# Mutating a nanobody against a Nocardia beta-sandwich protein

An arginine stands out on one face of the LtfC/p132/Gp6 beta-sandwich domain-containing protein from Nocardia, placing a positive charge among the valine, threonine and tyrosine side chains of the strands. A proline-rich loop completes the site for the nanobody studied here. All structures and effects on binding, however reasonable they look, are computed rather than measured.

Target sequence: MAIGRAPIREKLILTLEADFVHTIRLPTNRTFPSGTTIVLRFYPPGKTNTTQSIGQFSATVYPDRAEWKVESTQIDAIPDRAHYRIYVAYPEVPPLDHCWFVGDVSRQQ

Starting nanobody: QLQLVESGGGLVQAGGSMRLSCAASRNIGLLLMGWHRQAPGKQRELVAKILDDQIHYADSVKGRFTISRDNTKNTVYLQMNSLKVEDTAVYYCAAIDFGEEESYWGQGTQVTVSS

A model of the two together, with the target as the first chain:
Amino acid sequence: MAIGRAPIREKLILTLEADFVHTIRLPTNRTFPSGTTIVLRFYPPGKTNTTQSIGQFSATVYPDRAEWKVESTQIDAIPDRAHYRIYVAYPEVPPLDHCWFVGDVSRQQ
Amino acid sequence: QLQLVESGGGLVQAGGSMRLSCAASRNIGLLLMGWHRQAPGKQRELVAKILDDQIHYADSVKGRFTISRDNTKNTVYLQMNSLKVEDTAVYYCAAIDFGEEESYWGQGTQVTVSS
């Protein structure tokens, strides 16, 4: 891990009436420290203003992976071309967050 | 800007209980909220943190302390039971709003556990 790494840019695919199920898996021999928090945040299309989130979903964090299982009733409200970011906060002092992923939502219908 | 104000600290006998409160100046529903403490001569350490329905405790307080939040009052609580002398510290409320590069801290509240 290097300080100041740019986040990975990836398209996030959502499908109407389908749950969002996603896993971020760490490489072999790496683990999340106990108490790591990981969140997926969505923002309105057209602007990347991080103070106007339109949805936030926490991952379940295991030592080797992070999982989202978000029911369609919650995720269906996120529009096509919404912006998203995935943030990681380690259990350190002071508490700090890191942006690992950025991108746009693509609704595949 | 976010202001955090701790209250509820004081002197308590070992084995006793105490509840700390952290009042925030704005909505905390999307924030990662936590309690940290700093004993004399030691580094500040995480005690507990809460995001949505996910909670983490330091090993030293598991089973004795409970973090909770009331989003309608913009307040986070720390219920401390079975207190030990080693729990003596200044307790700080902290918050992260994801996407901001800085964390927010209260001024702290003293908890003193006497034998």

Numbering runs sequentially along each chain, without an antibody scheme. The binder's variable loops, CDR1, CDR2 and CDR3, cover the target's surface around Arg41 and Thr37, while its framework meets the target's loop at Val93 to Pro95. Each variant is made from, and compared with, the baseline, meaning the best design so far.

## F98L

F98L, in CDR3, is predicted to weaken binding greatly. The binder's Phe98 lies against the target's Val39, Arg41, Tyr87, Ala89 and Asp97, and has a backbone hydrogen bond with Arg41. With leucine, the complex cannot be modelled reliably. Leucine is also hydrophobic, but probably cannot cover the surface that a broad, flat ring does.

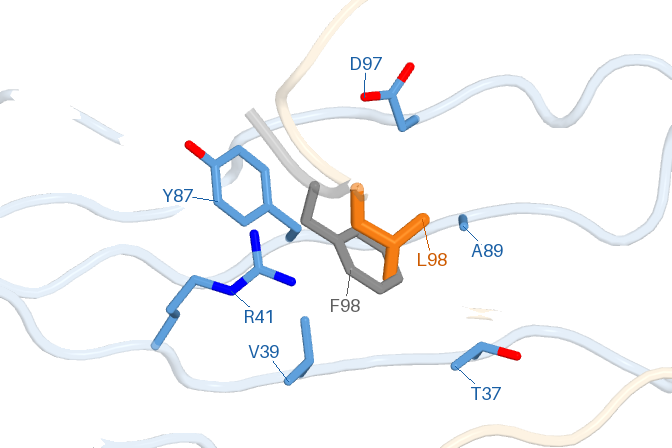
F98L near the target's Val39, Arg41 and Tyr87, with the old side chain gray, the new one orange and target residues blue. The close-ups each come from a single predicted structure, whose polar contacts are dashed; the text follows the consensus of the predictions, so the two can differ.

## D97N

D97N, also in CDR3, leaves predicted binding about the same and is not kept. The binder's Asp97 forms a salt bridge with the target's Arg41, and neutral asparagine substitutes a hydrogen bond. The binder's His36 also gains contact with the target's Val93. A polar partner for the arginine seems sufficient here.

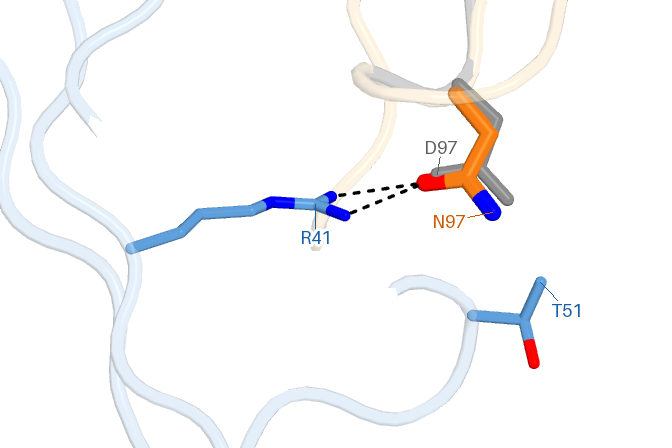
D97N beside the target's Arg41 and Thr51.

## L30E/E102R

The pair L30E/E102R gives a predicted gain and becomes the baseline. In CDR1, Leu30 rests on the target's Gln56 and has a backbone hydrogen bond with Arg41. Glu30 stays against Gln56, forms a salt bridge with Arg41, and makes a hydrogen bond to the target's Ser53 and a backbone one with Gln56. Position 102, in CDR3, has no lasting target contact as either residue.

CDR3 contacts also rearrange: the binder's Glu101 engages the target's Arg85 and Tyr87, while the binder's Asp97 loses its bridge to Arg41. An acid plausibly suits the polar patch better than leucine, but neither mutation is tested alone, so the credit stays with the pair.

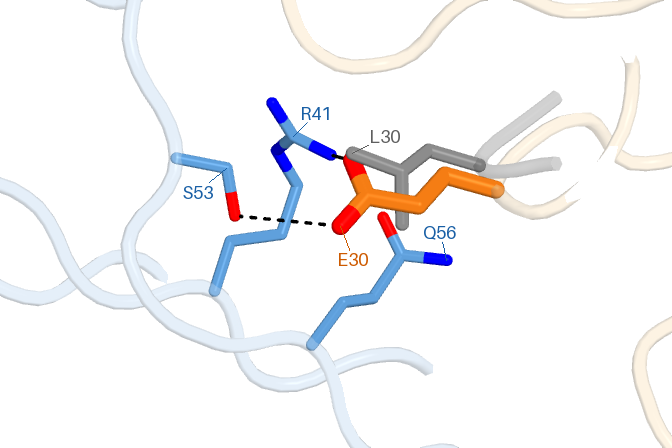
L30E with the target's Arg41, Ser53 and Gln56.

## D52N

With D52N in CDR2, the design ranks about level, and the baseline stands. The binder's Asp52 hydrogen-bonds to the target's Ser58, which asparagine only grazes. That bond may be worth little on balance, as is common when water can satisfy the same groups.

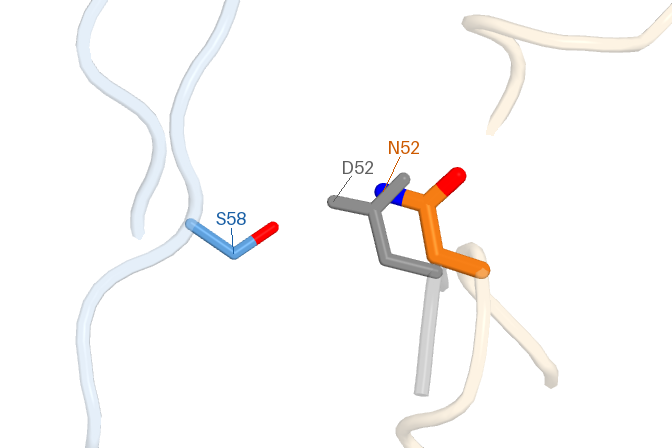
D52N next to the target's Ser58.

## Q54K

Q54K, in CDR2, is expected to help and is carried forward. Gln54 hydrogen-bonds to the backbone of the target's Ala59, whereas lysine lies against neighbouring Thr60. The binder's Leu51 also picks up the target's Val39. Since no salt bridge appears, the benefit may come from packing by lysine's long hydrocarbon stem.

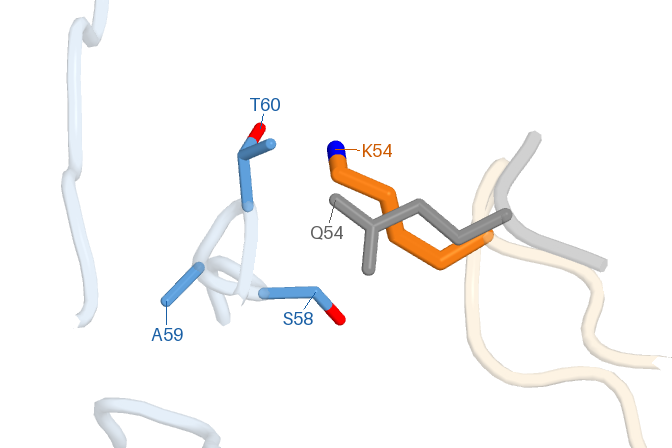
Q54K alongside the target's Ser58, Ala59 and Thr60.

## G99E

The CDR3 mutation G99E ranks worse. Gly99 has only a backbone hydrogen bond with the target's Thr50. Glutamate touches that residue, forms a salt bridge with the target's Arg41 and hydrogen-bonds to its Tyr43. However, the binder's Glu101 loses its bridge to the target's Arg85, and its Glu30 and Leu46 also give up contacts. The new interactions may not repay what they displace.

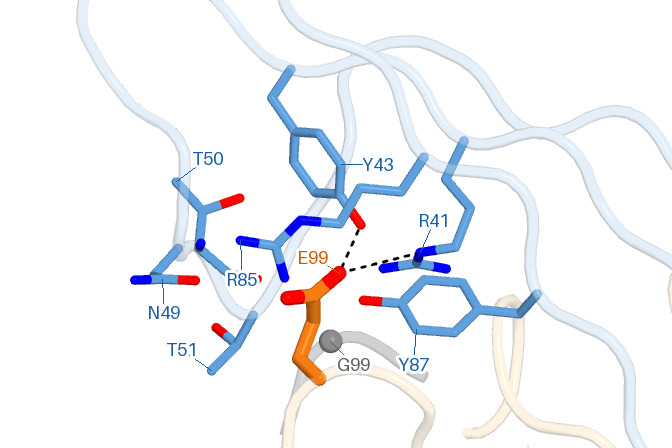
G99E among the target's Arg41, Tyr43, Thr50 and Arg85.

## F98I

A large predicted loss follows from F98I. Isoleucine still reaches the target's Tyr87, Ala89 and Asp97 and adds Thr37, but no longer packs against Val39 or Arg41. The nanobody shifts, and the salt bridge from its Glu30 to Arg41 breaks. A side chain that branches close to the backbone seems a poor match for the ring's space.

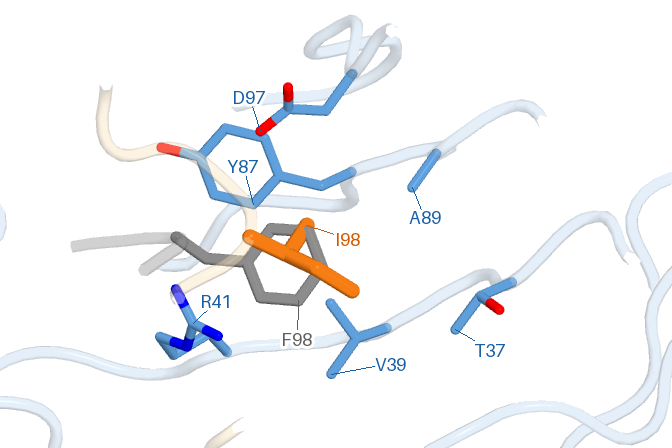
F98I with the target's Thr37, Val39, Arg41 and Tyr87.

## F98K

F98K is far inferior by the score. The ring's contacts around the target's Val39 and Tyr87 give way to a complex too uncertain to interpret. Lysine presumably fits badly because it brings a positive charge to a largely nonpolar patch beside the target's Arg41.

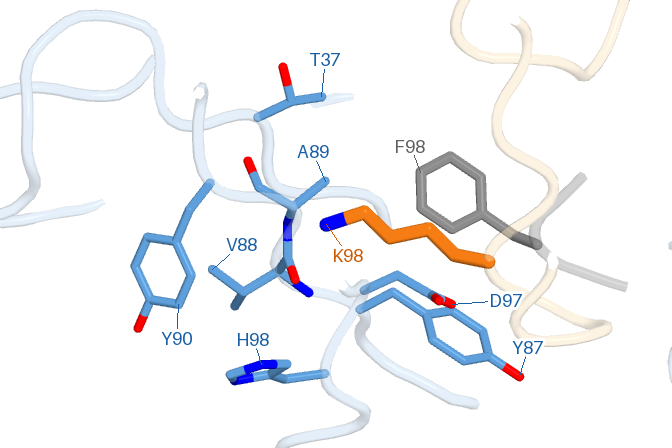
F98K laid onto the baseline's pose, near the target's Tyr87, Ala89 and Asp97.

## E30D/I96M

Together, E30D/I96M are predicted to weaken binding. The shorter Asp30 keeps the salt bridge with the target's Arg41 but loses the hydrogen bond to Ser53 and the packing against Gln56. In CDR3, Met96 touches the target's Pro95 and Asp97 just as isoleucine does, though the binder's Phe98 parts from that aspartate. The acid's reduced reach is a reasonable suspect, but methionine may contribute.

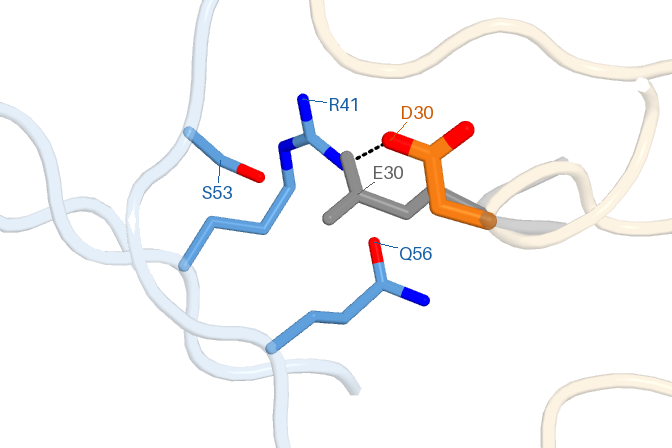
E30D facing the target's Arg41, Ser53 and Gln56.

## L51Y

L51Y, in CDR2, ranks far worse. Tyrosine retains leucine's contacts with the target's Thr37 and Val39 and adds a hydrogen bond to Gln56. Meanwhile, the binder's Glu30 and Asp52 lose hydrogen bonds, and its Lys54 leaves the target's Thr60. The bulky ring probably crowds its neighbours out of position.

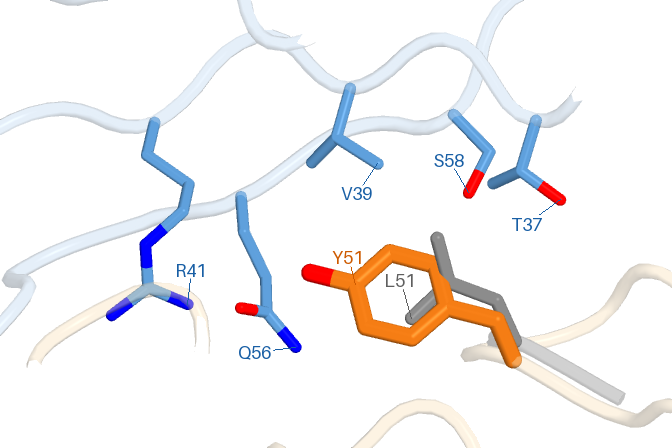
L51Y amid the target's Thr37, Val39, Gln56 and Ser58.

## L51V/G99Y

The combination L51V/G99Y is expected to hurt. Valine keeps the target's Thr37 but loses Val39. Tyrosine, replacing a glycine with only a backbone bond, spreads over the target's Tyr43, Thr50 and Thr51. The binder's Phe98 stops packing against Arg41, and its Glu101 loses a hydrogen bond to the target's Tyr87. This variant alone cannot show which mutation is responsible.

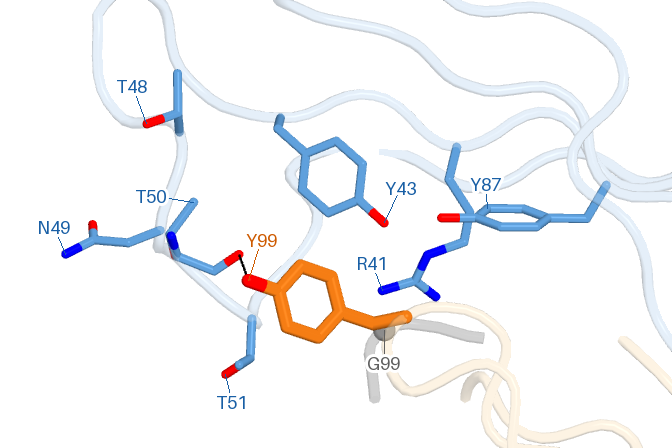
G99Y near the target's Tyr43, Thr50 and Thr51.

## L51V

On its own, L51V is predicted to strengthen binding, and it joins the baseline. Leucine presses on the target's Thr37 and Val39, while valine only brushes them. Other contacts shift both ways: the binder's Asp97 regains its bridge to Arg41 and its Asp52 meets the target's Gln56, while its Phe98 leaves the target's Ala89.

A smaller residue may let the surrounding loops settle, which also fits the result for L51Y. The comparison points to G99Y as the liability in the preceding pair.

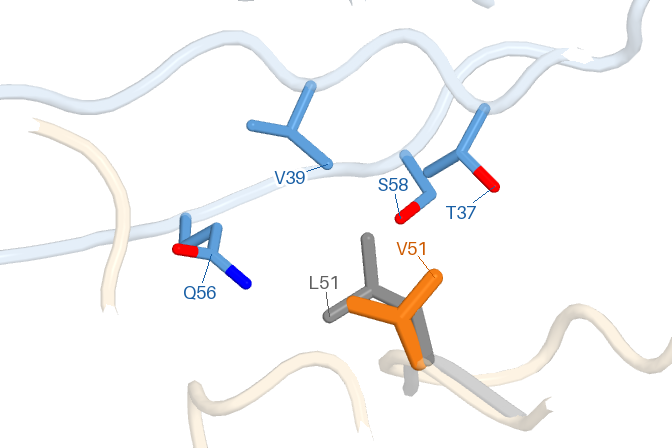
L51V with the target's Thr37, Val39, Gln56 and Ser58.

## K54H

K54H brings a predicted loss. Histidine sits against the target's Ser58 and Ala59 instead of Thr60. Both glutamine and histidine contact Ala59 and rank below lysine, suggesting that reach toward Thr60, or a full positive charge, is useful.

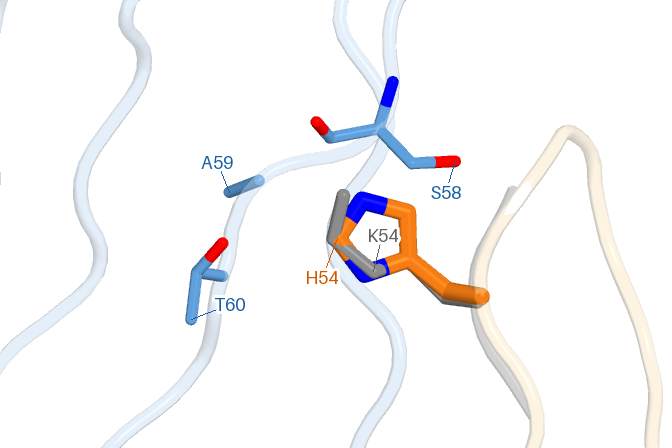
K54H beside the target's Ser58, Ala59 and Thr60.

## G99D

By the score, G99D is inferior. In this baseline, Gly99 has a backbone hydrogen bond with the target's Asp97. Aspartate instead bridges to the target's Arg41 and hydrogen-bonds to its Tyr43, while the binder's Asp97 loses its own bridge and Glu30 its backbone bond to that arginine. The acids may compete, but because tyrosine also appears unfavorable, a need for glycine's small size or flexibility is the broader explanation.

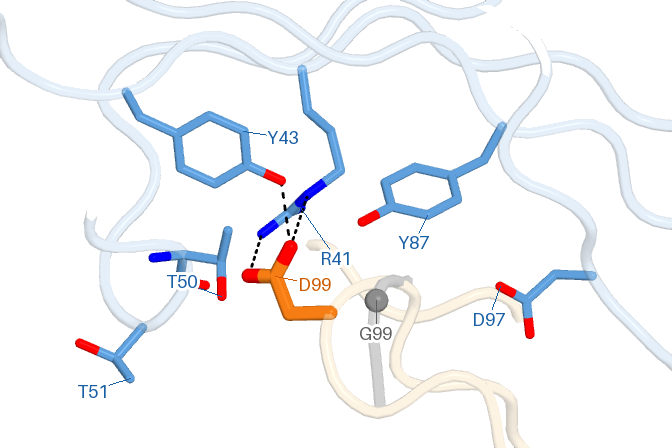
G99D among the target's Arg41, Tyr43, Thr50 and Asp97.

## F98M

F98M ranks worse than the baseline. Methionine preserves contact with the target's Val39, Tyr87 and Asp97 and adds Ala89. It keeps the backbone bond with Arg41 but does not pack against it. A flexible hydrophobic chain apparently imitates the ring only in part.

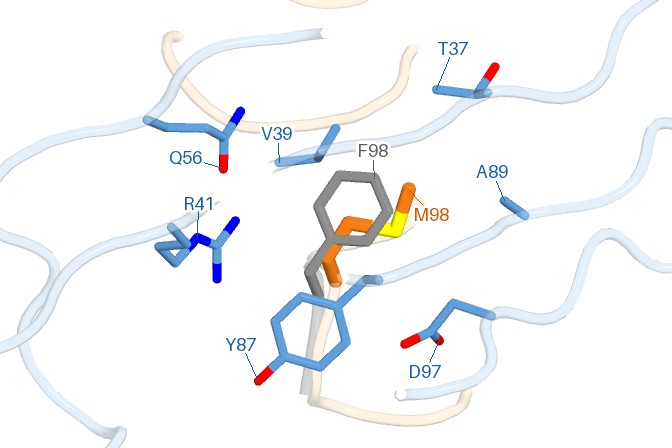
F98M with the target's Val39, Arg41, Tyr87 and Ala89.

## K49S

K49S, in CDR2, is expected to hurt severely. Lys49 hydrogen-bonds to the target's Thr37 and the backbone of its Gly35. With serine, no dependable arrangement of the complex emerges, so its contacts are unknown. It is probably too short to span the same gap.

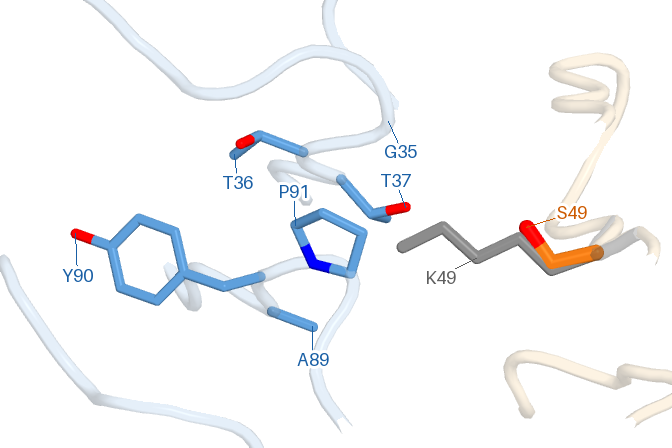
K49S laid onto the baseline's pose, near the target's Gly35, Thr36 and Thr37.

## L30E/L51V/Q54K/E102R

The best design overall carries L30E/L51V/Q54K/E102R. It ranks far better than the start, and its interface is predicted with confidence.

Final nanobody: QLQLVESGGGLVQAGGSMRLSCAASRNIGELLMGWHRQAPGKQRELVAKIVDDKIHYADSVKGRFTISRDNTKNTVYLQMNSLKVEDTAVYYCAAIDFGEERSYWGQGTQVTVSS

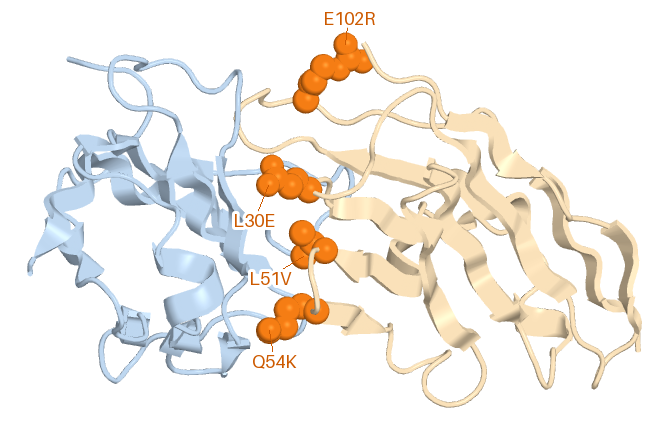
The whole final complex, with the target pale blue, the binder pale orange and side chains that differ from the start as orange spheres.

The predictions favor a binder anchored by phenylalanine at 98, its ring against the target's Val39, Arg41 and Tyr87, and by a long hydrogen-bond donor, lysine, at 49, reaching the target's Gly35 and Thr37. The binder's Ile96 and framework residues His36, Arg44, Leu46 and Trp105 cover the proline-rich loop, though none is tested individually.

Around these anchors, the preferred binder residues are a small valine at 51, lysine at 54, glycine at 99 and glutamate at 30, the last supported only by paired mutations. Positions 52 and 97 tolerate either aspartate or asparagine. The predictions argue against trading the ring at 98 for a nonaromatic side chain, shortening 49, enlarging 51 or adding a side chain at 99, even one that makes attractive new contacts.